# A minibinder against the strands and helix of an Arm DNA-binding domain

A methionine projects from a strand of the target, an Arm DNA-binding domain-containing protein from Bacteroidota, into the middle of the binding site. A 94-residue minibinder meets it with helices 1 and 4, which also cover the surrounding strands and a neighbouring target helix. All structures and outcomes here come from computation, not from laboratory measurement.

Target sequence: MKSNFHLLFYIRKQKNYKGSTMPIYMRITVNGKRADMSAGRDCDPTKWNSHSGRGIGTKEEIKALNNYLDSLQTKLQNAHYRA

Starting binder: DIRKLIEFVVELGRNFRTEESIDKIFDSFEKNVKLSKKIKKKLKEKRKEIKKALKKYKKNGGDDDDEDEILNIIGALLMIFLDAADNDDDLFAQ

Folding the sequences together gives this model.
């Protein structure tokens, strides 16, 4: 049986959204145990690709966001598998 | 043991709905993982923050906004661990 790690970034549906940024959350699954928590960044939902779990576009703010999310995923994957 | 940190925050995210569960998870983690004084202080602060947010969550009948506040604190706790891990030896006691 392999040790499993899964990570999903998503935007939680905001009540009364008016075109502002919304918090990004991450769903972490470790060996079948799932929890949600904040990923520590926000994104405009109109600039978010829910399929890829990343921001859309080439603007510097989106590139910085995607670099942050990539780094966070790598850190968590390394932490899980390096033990 | 960095993997135990992930398991800890996942257990918190799954079992934050009673003070007993929160206390059990924190106590077990602190027994099994020897953290630096700096990180232990931050852990104690976050434990207090989660318990305060839990009281609001329970008072309001488990509202989604109150749940989000708890998830924000848990996420912040994970970021504390990851940032400390990048700085070598700041995370664990010697």
């Amino acid at each position: 049986m392999k040790s499993n790690f899964h990570l999903l970034f998503y935007i939680r549906k905001q009540k009364n959204y008016k075109g502002s940024t919304m918090p990004i959350y991450m769903r972490i699954t470790v060996n079948g145990k799932r929890a949600d928590m904040s990923a520590g960044r926000d994104c405009d939902p109109t600039k978010w690709n829910s399929h890829s779990g990343r921001g859309i576009g080439t603007k510097e703010e989106i590139k910085a966001l995607n670099n942050y999310l990539d780094s966070l995923q790598t850190k968590l994957q390394n932490a899980h598998y390096r033990a | 043991d960095i993997r135990k940190l992930i398991e800890f925050v996942v257990e918190l995210g799954r079992n934050f709905r009673t003070e007993e569960s929160i206390d059990k998870i924190f106590d077990s983690f602190e027994k099994n993982v020897k953290l630096s004084k700096k990180i232990k202080k931050k852990l104690k602060e976050k434990r207090k923050e989660i318990k305060k947010a839990l009281k609001k969550y329970k008072k309001n009948g488990g509202d989604d906004d109150d749940e989000d506040e708890i998830l924000n604190i848990i996420g912040a706790l994970l970021m504390i661990f990851l940032d400390a891990a990048d700085n070598d030896d700041d995370l664990f006691a010697q």

Substitutions are always in the binder. Each design is made from the running best, initially the starting binder, and its substitutions are carried forward only where stated.

## Around the rim of the site

The first design substitutes A to I at position 85, a helix 4 residue with no stable target contact. The change is predicted to be neutral. I85 only grazes target A79, probably too lightly to matter.

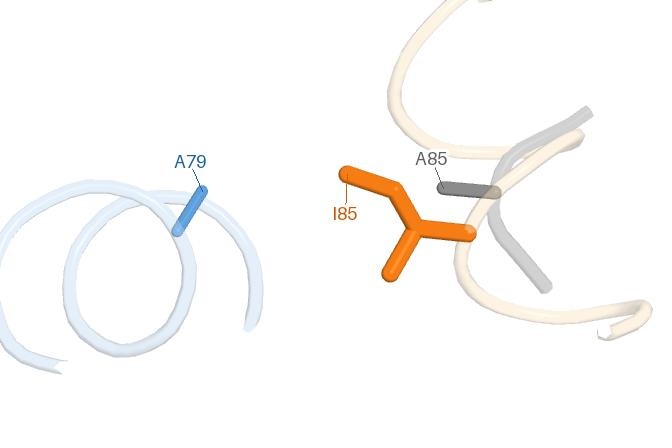
A to I at position 85 beside target A79, with the old side chain gray, the new one orange and target residues blue. Throughout, dashed lines are the polar contacts of just the one model drawn; only those that persist from model to model count as bonds in the text.

The next design combines E to D at position 7, N to G at 72 and I to L at 74. Originally, E7 brushes target V30, N72 hydrogen-bonds to target Y25 and rests on S38, and I74 lies against the central methionine, target M37. Predicted affinity is about the same. Positions 72 and 74 keep only glancing contacts, and binder E11 loses its salt bridge to target K33. A new hydrogen bond from binder R3 to the target A83 backbone may compensate.

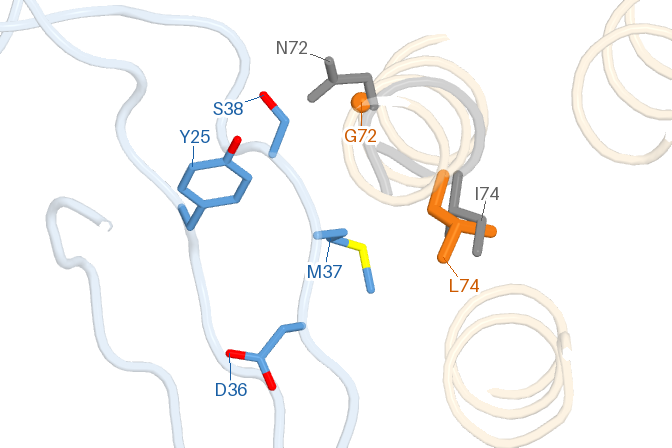
N to G at position 72 and I to L at 74, with target Y25, D36, M37 and S38.

R to Q at position 14, N to K at 72 and G to L at 75 come together. R14 lies along target K33 and R34, N72 meets target Y25 and S38, and G75 skims target M37 and S38. The modelled interaction holds steady. Q14 hydrogen-bonds to the target R34 backbone and L75 covers target S38 and A39, gains perhaps cancelled by lost salt bridges to target K33 and R12.

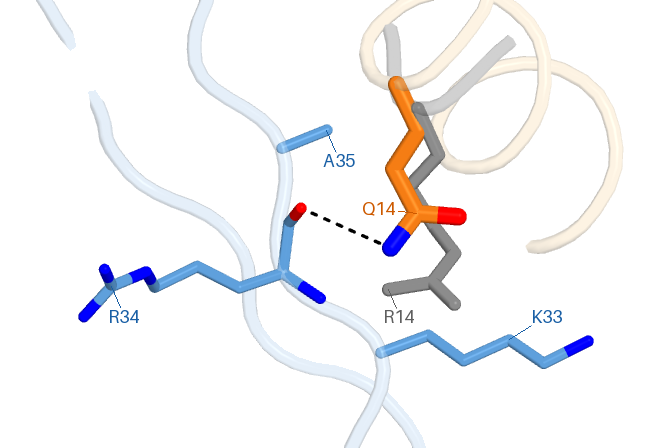
R to Q at position 14, with target K33, R34 and A35.

R to E at position 3 reverses the charge of a residue resting on target H80 and A83. The design is predicted to bind about as well. E3 trades that packing for a salt bridge to target K2, apparently an even exchange.

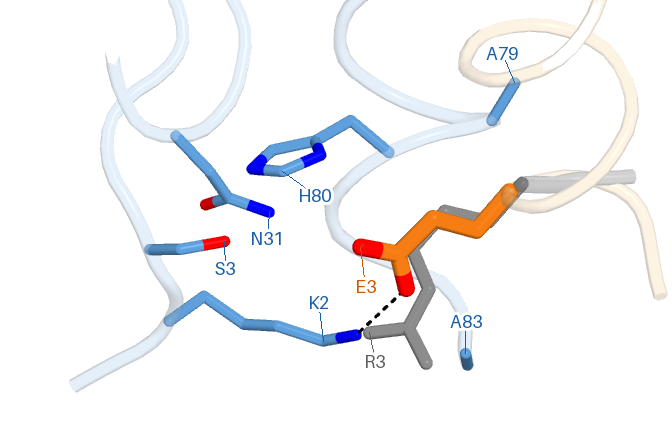
R to E at position 3, with target K2, H80 and A83.

## Across the strands and the target helix

Another design substitutes I to E at position 2, G to M at 13 and R to Y at 14. I2 touches target A79, G13 just reaches target A35, and R14 contacts target K33 and R34. Predicted affinity is far lower. No reliable bound arrangement emerges, so contacts cannot explain the loss or assign it to one substitution.

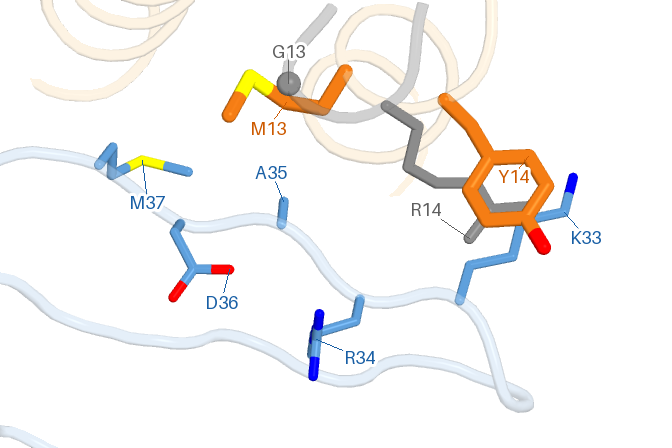
R to Y at position 14 and G to M at 13, with target K33 through M37.

R to K at position 3 is paired with V to A at 10 and L to V at 82. R3 meets target H80 and A83, V10 nestles among target I28, K33 and A35, and L82 leans on target L76. This design is predicted to bind far worse. K3 retains target H80, but A10 no longer reaches target I28, and V82 contacts target K75 instead of L76. Shortening the nonpolar side chains plausibly leaves the interface underfilled, though neither change is isolated.

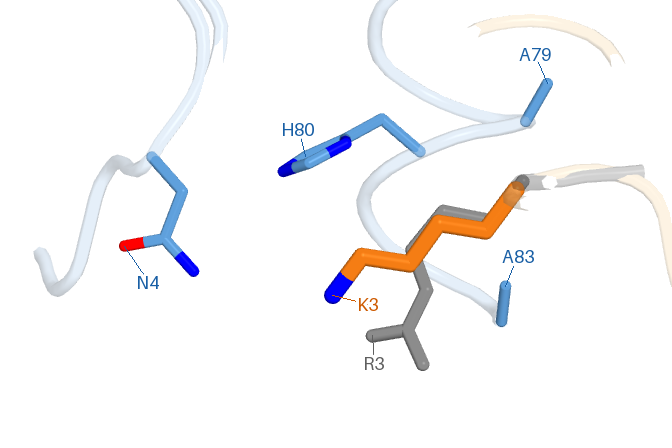
R to K at position 3, with target A79, H80 and A83.

On its own, L to F at position 82 enlarges the residue facing target L76. Predicted affinity hardly moves. The ring spreads over target L72, K75 and L76 while binder I6 loses its contact with that L76, suggesting that packing is mostly redistributed.

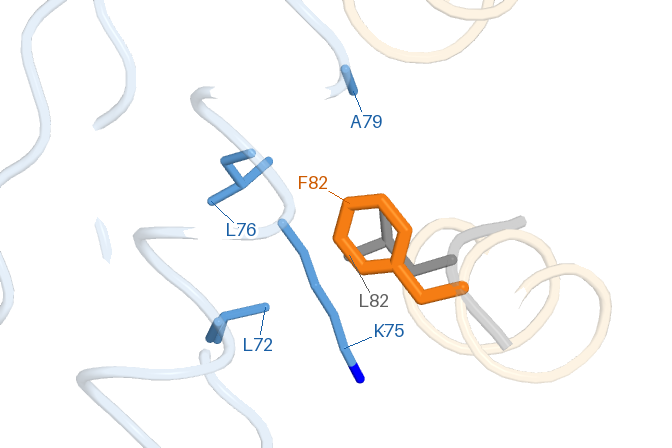
L to F at position 82, with target L72, K75 and L76.

G to A at position 75 adds a methyl group where the binder skims target M37 and S38. The modelled interaction gets weaker. A75 presses against both residues, while binder L71 loses its backbone hydrogen bond to target S38 and its contact with D36. The methyl may shift the helix without adequate compensation. Size alone is an unlikely explanation, since leucine is tolerated here alongside other substitutions.

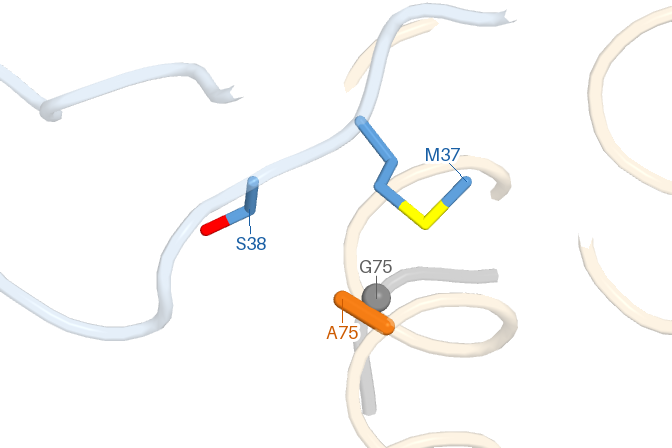
G to A at position 75, with target M37 and S38.

In helix 1, E to K at position 7, V to L at 10 and R to L at 14 alter residues that together face target I28, V30 and K33 through A35. The combination is predicted to be deleterious. L10 keeps only target I28, L14 keeps only target K33, and the salt bridge from binder E11 disappears. Leucine may fit position 10 less snugly than valine, but the charge changes could also contribute.

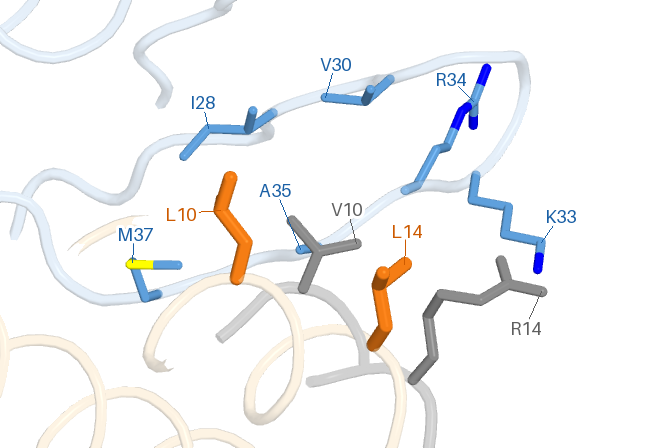
V to L at position 10 and R to L at 14, with target I28, K33, R34 and A35.

## Near the ends of the binder

N to D at position 87 puts a charge on a loop residue with no lasting target contact. Predicted binding is essentially unchanged, as fits an aspartate that likewise stays clear of the target.

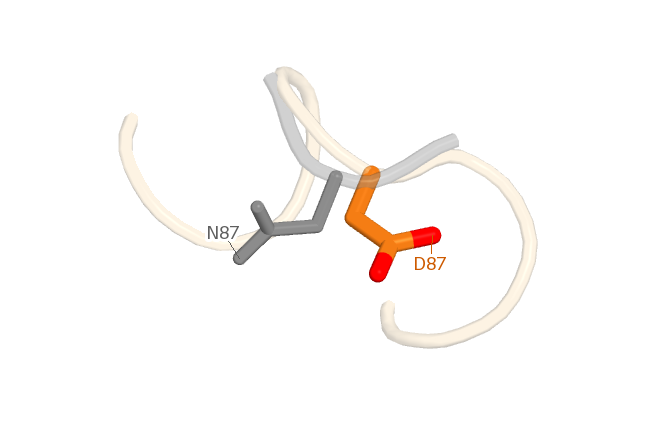
N to D at position 87, with no target residue near enough to draw.

I to N at position 2 places a polar residue where isoleucine touches target A79. The design is predicted to bind more tightly and becomes the running best, so N2 is carried forward. N2 keeps that contact, binder R3 gains a backbone-to-backbone hydrogen bond with target A79, and binder L82 now reaches target K75. Asparagine often suits the start of a helix and may let this end settle better.

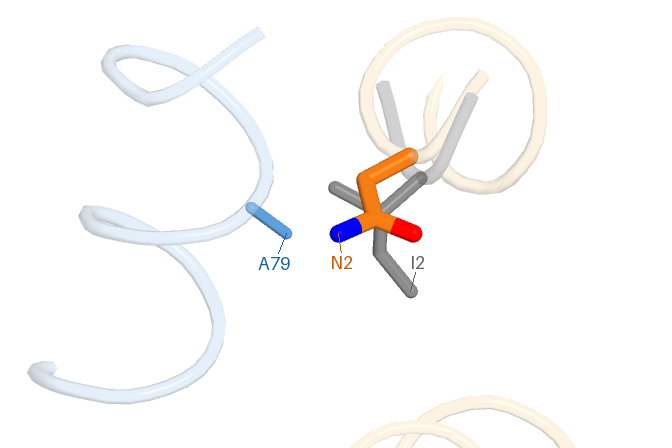
I to N at position 2, with target A79.

## The nonpolar centre and the start of helix 4

The following design substitutes V to A at position 10, D to I at 68 and L to Q at 82. V10 sits among target I28, K33 and A35, D68 pairs with target R12 and touches Y25, and L82 covers target K75 and L76. It is predicted to bind far more weakly. I68 contacts target R12 and Q14 without a salt bridge, A10 and Q82 make only faint contacts, and the new backbone bond to target A79 is lost. Reduced nonpolar packing is again a likely contributor.

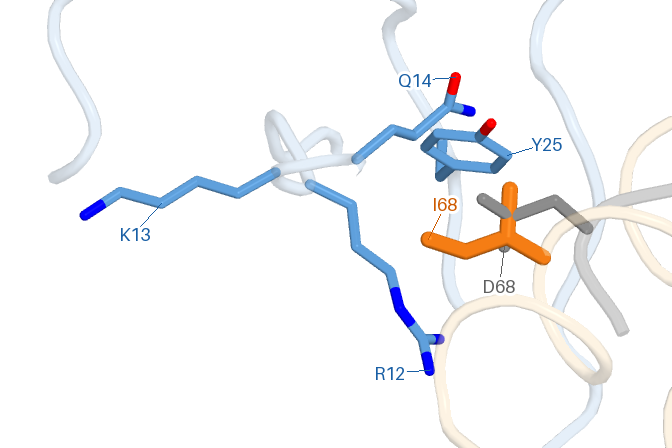
D to I at position 68, with target R12, Q14 and Y25.

I to Y at position 6, V to P at 9 and D to L at 65 are made together. I6 rests on target A79 and H80, V9 on target M37, and D65 has no steady partner. The modelled interaction gets much weaker. Although Y6 reaches target F5 and L65 reaches target Q14 and N16, P9 scarcely meets target M37. Proline lacks the amide hydrogen a helix needs and may distort helix 1.

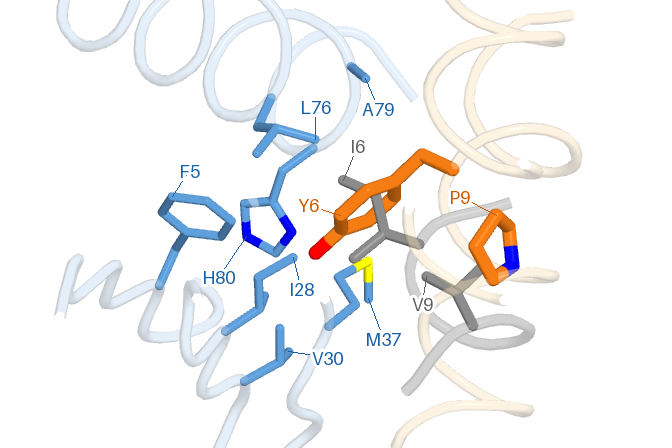
I to Y at position 6 and V to P at 9, with target F5, M37, A79 and H80.

## Along the strand edge

R to Y at position 14 returns, now with L to Y at 71 and I to V at 74. R14 contacts target K33 and R34, L71 lies on target Y25 and D36, and I74 on target M37. Predicted affinity stays level. Each replacement keeps those partners, and Y71 preserves the backbone bond to target S38, which may explain the tolerance. Tyrosine at position 14 is therefore not always harmful.

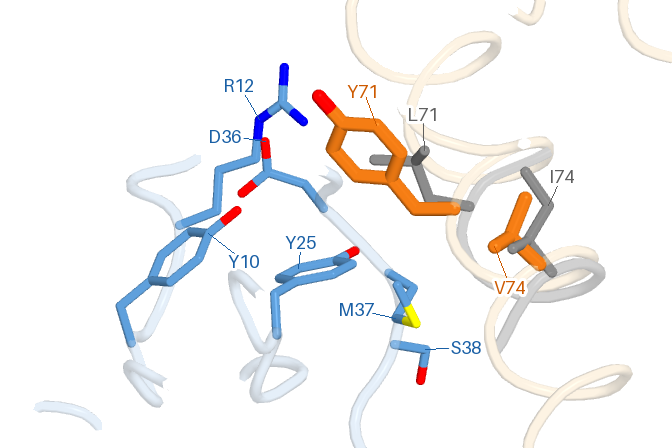
L to Y at position 71 and I to V at 74, with target Y25, D36, M37 and S38.

N to K at position 72, made alone, replaces a residue that in the running best only brushes target Y25 and S38. The substitution is predicted to be neutral. K72 settles against target S38 and binder D83 forms a salt bridge with target K75, additions that seem to be worth little.

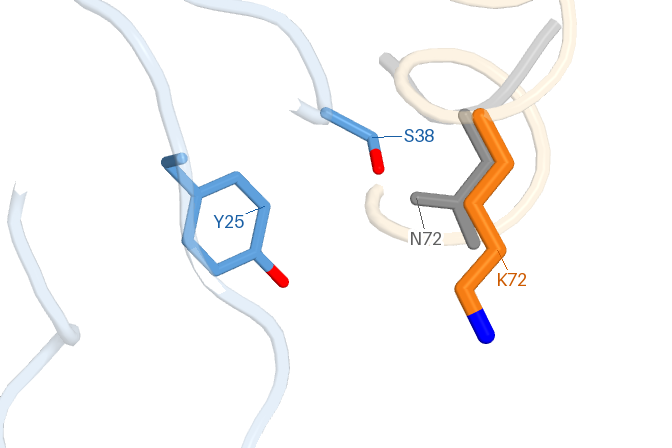
N to K at position 72, with target Y25 and S38.

D to H at position 68 and G to H at 75 then accompany N to K at 72. D68 engages target R12 and Y25, while N72 and G75 lightly touch the region around target S38. The design is predicted to bind better, and all three substitutions are kept. H68 gives up the salt bridge, lies against target P23 and Y25, and hydrogen-bonds to that tyrosine. H75 covers target S38, A39 and G40 and hydrogen-bonds to the target's S38 backbone and Y68. Binder M79 loses its packing, and R3 its bond to target A79. Since K72 alone is neutral, the histidines, whose rings can both pack and hydrogen-bond, probably supply the gain, though their separate roles are unknown.

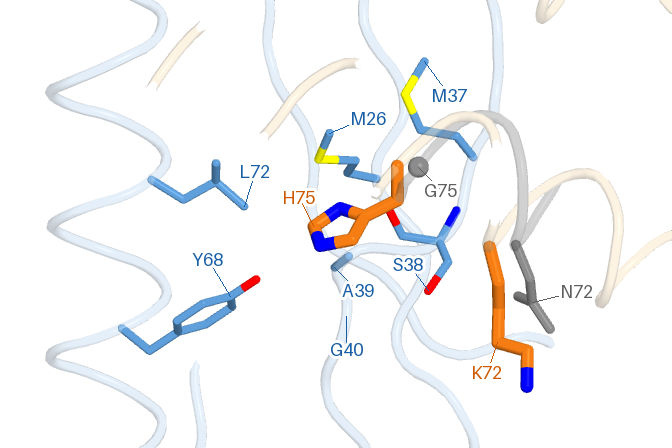
G to H at position 75 and N to K at 72, with target S38, A39, G40 and Y68.

## The interface as a whole

The overall best design carries N2, H68, K72 and H75, and its predicted affinity is higher than the starting binder's.

Final binder: DNRKLIEFVVELGRNFRTEESIDKIFDSFEKNVKLSKKIKKKLKEKRKEIKKALKKYKKNGGDDDDEHEILKIIHALLMIFLDAADNDDDLFAQ

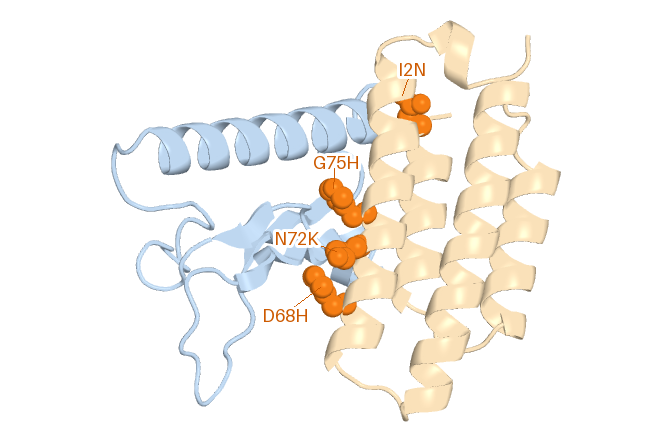
The final complex, with the target pale blue, the binder pale orange and side chains that differ from the start as orange spheres.

The predictions favor a nonpolar centre: binder V9 and I74 on target M37, V10 against target I28 and A35, and I6, L78 and L82 on target L76. Position 82 accepts leucine or phenylalanine, and position 74 tolerates related aliphatic residues. Around this centre, they favor asparagine at position 2, histidines at 68 and 75 (tested together with K72), and an intact backbone hydrogen bond from position 71 to target S38. Individual salt bridges appear negotiable.

The predictions disfavor alanine at position 75. On evidence from combined substitutions only, they also argue against replacing V10, putting a smaller or polar residue at 82, placing proline within helix 1, and combining E2, M13 and Y14.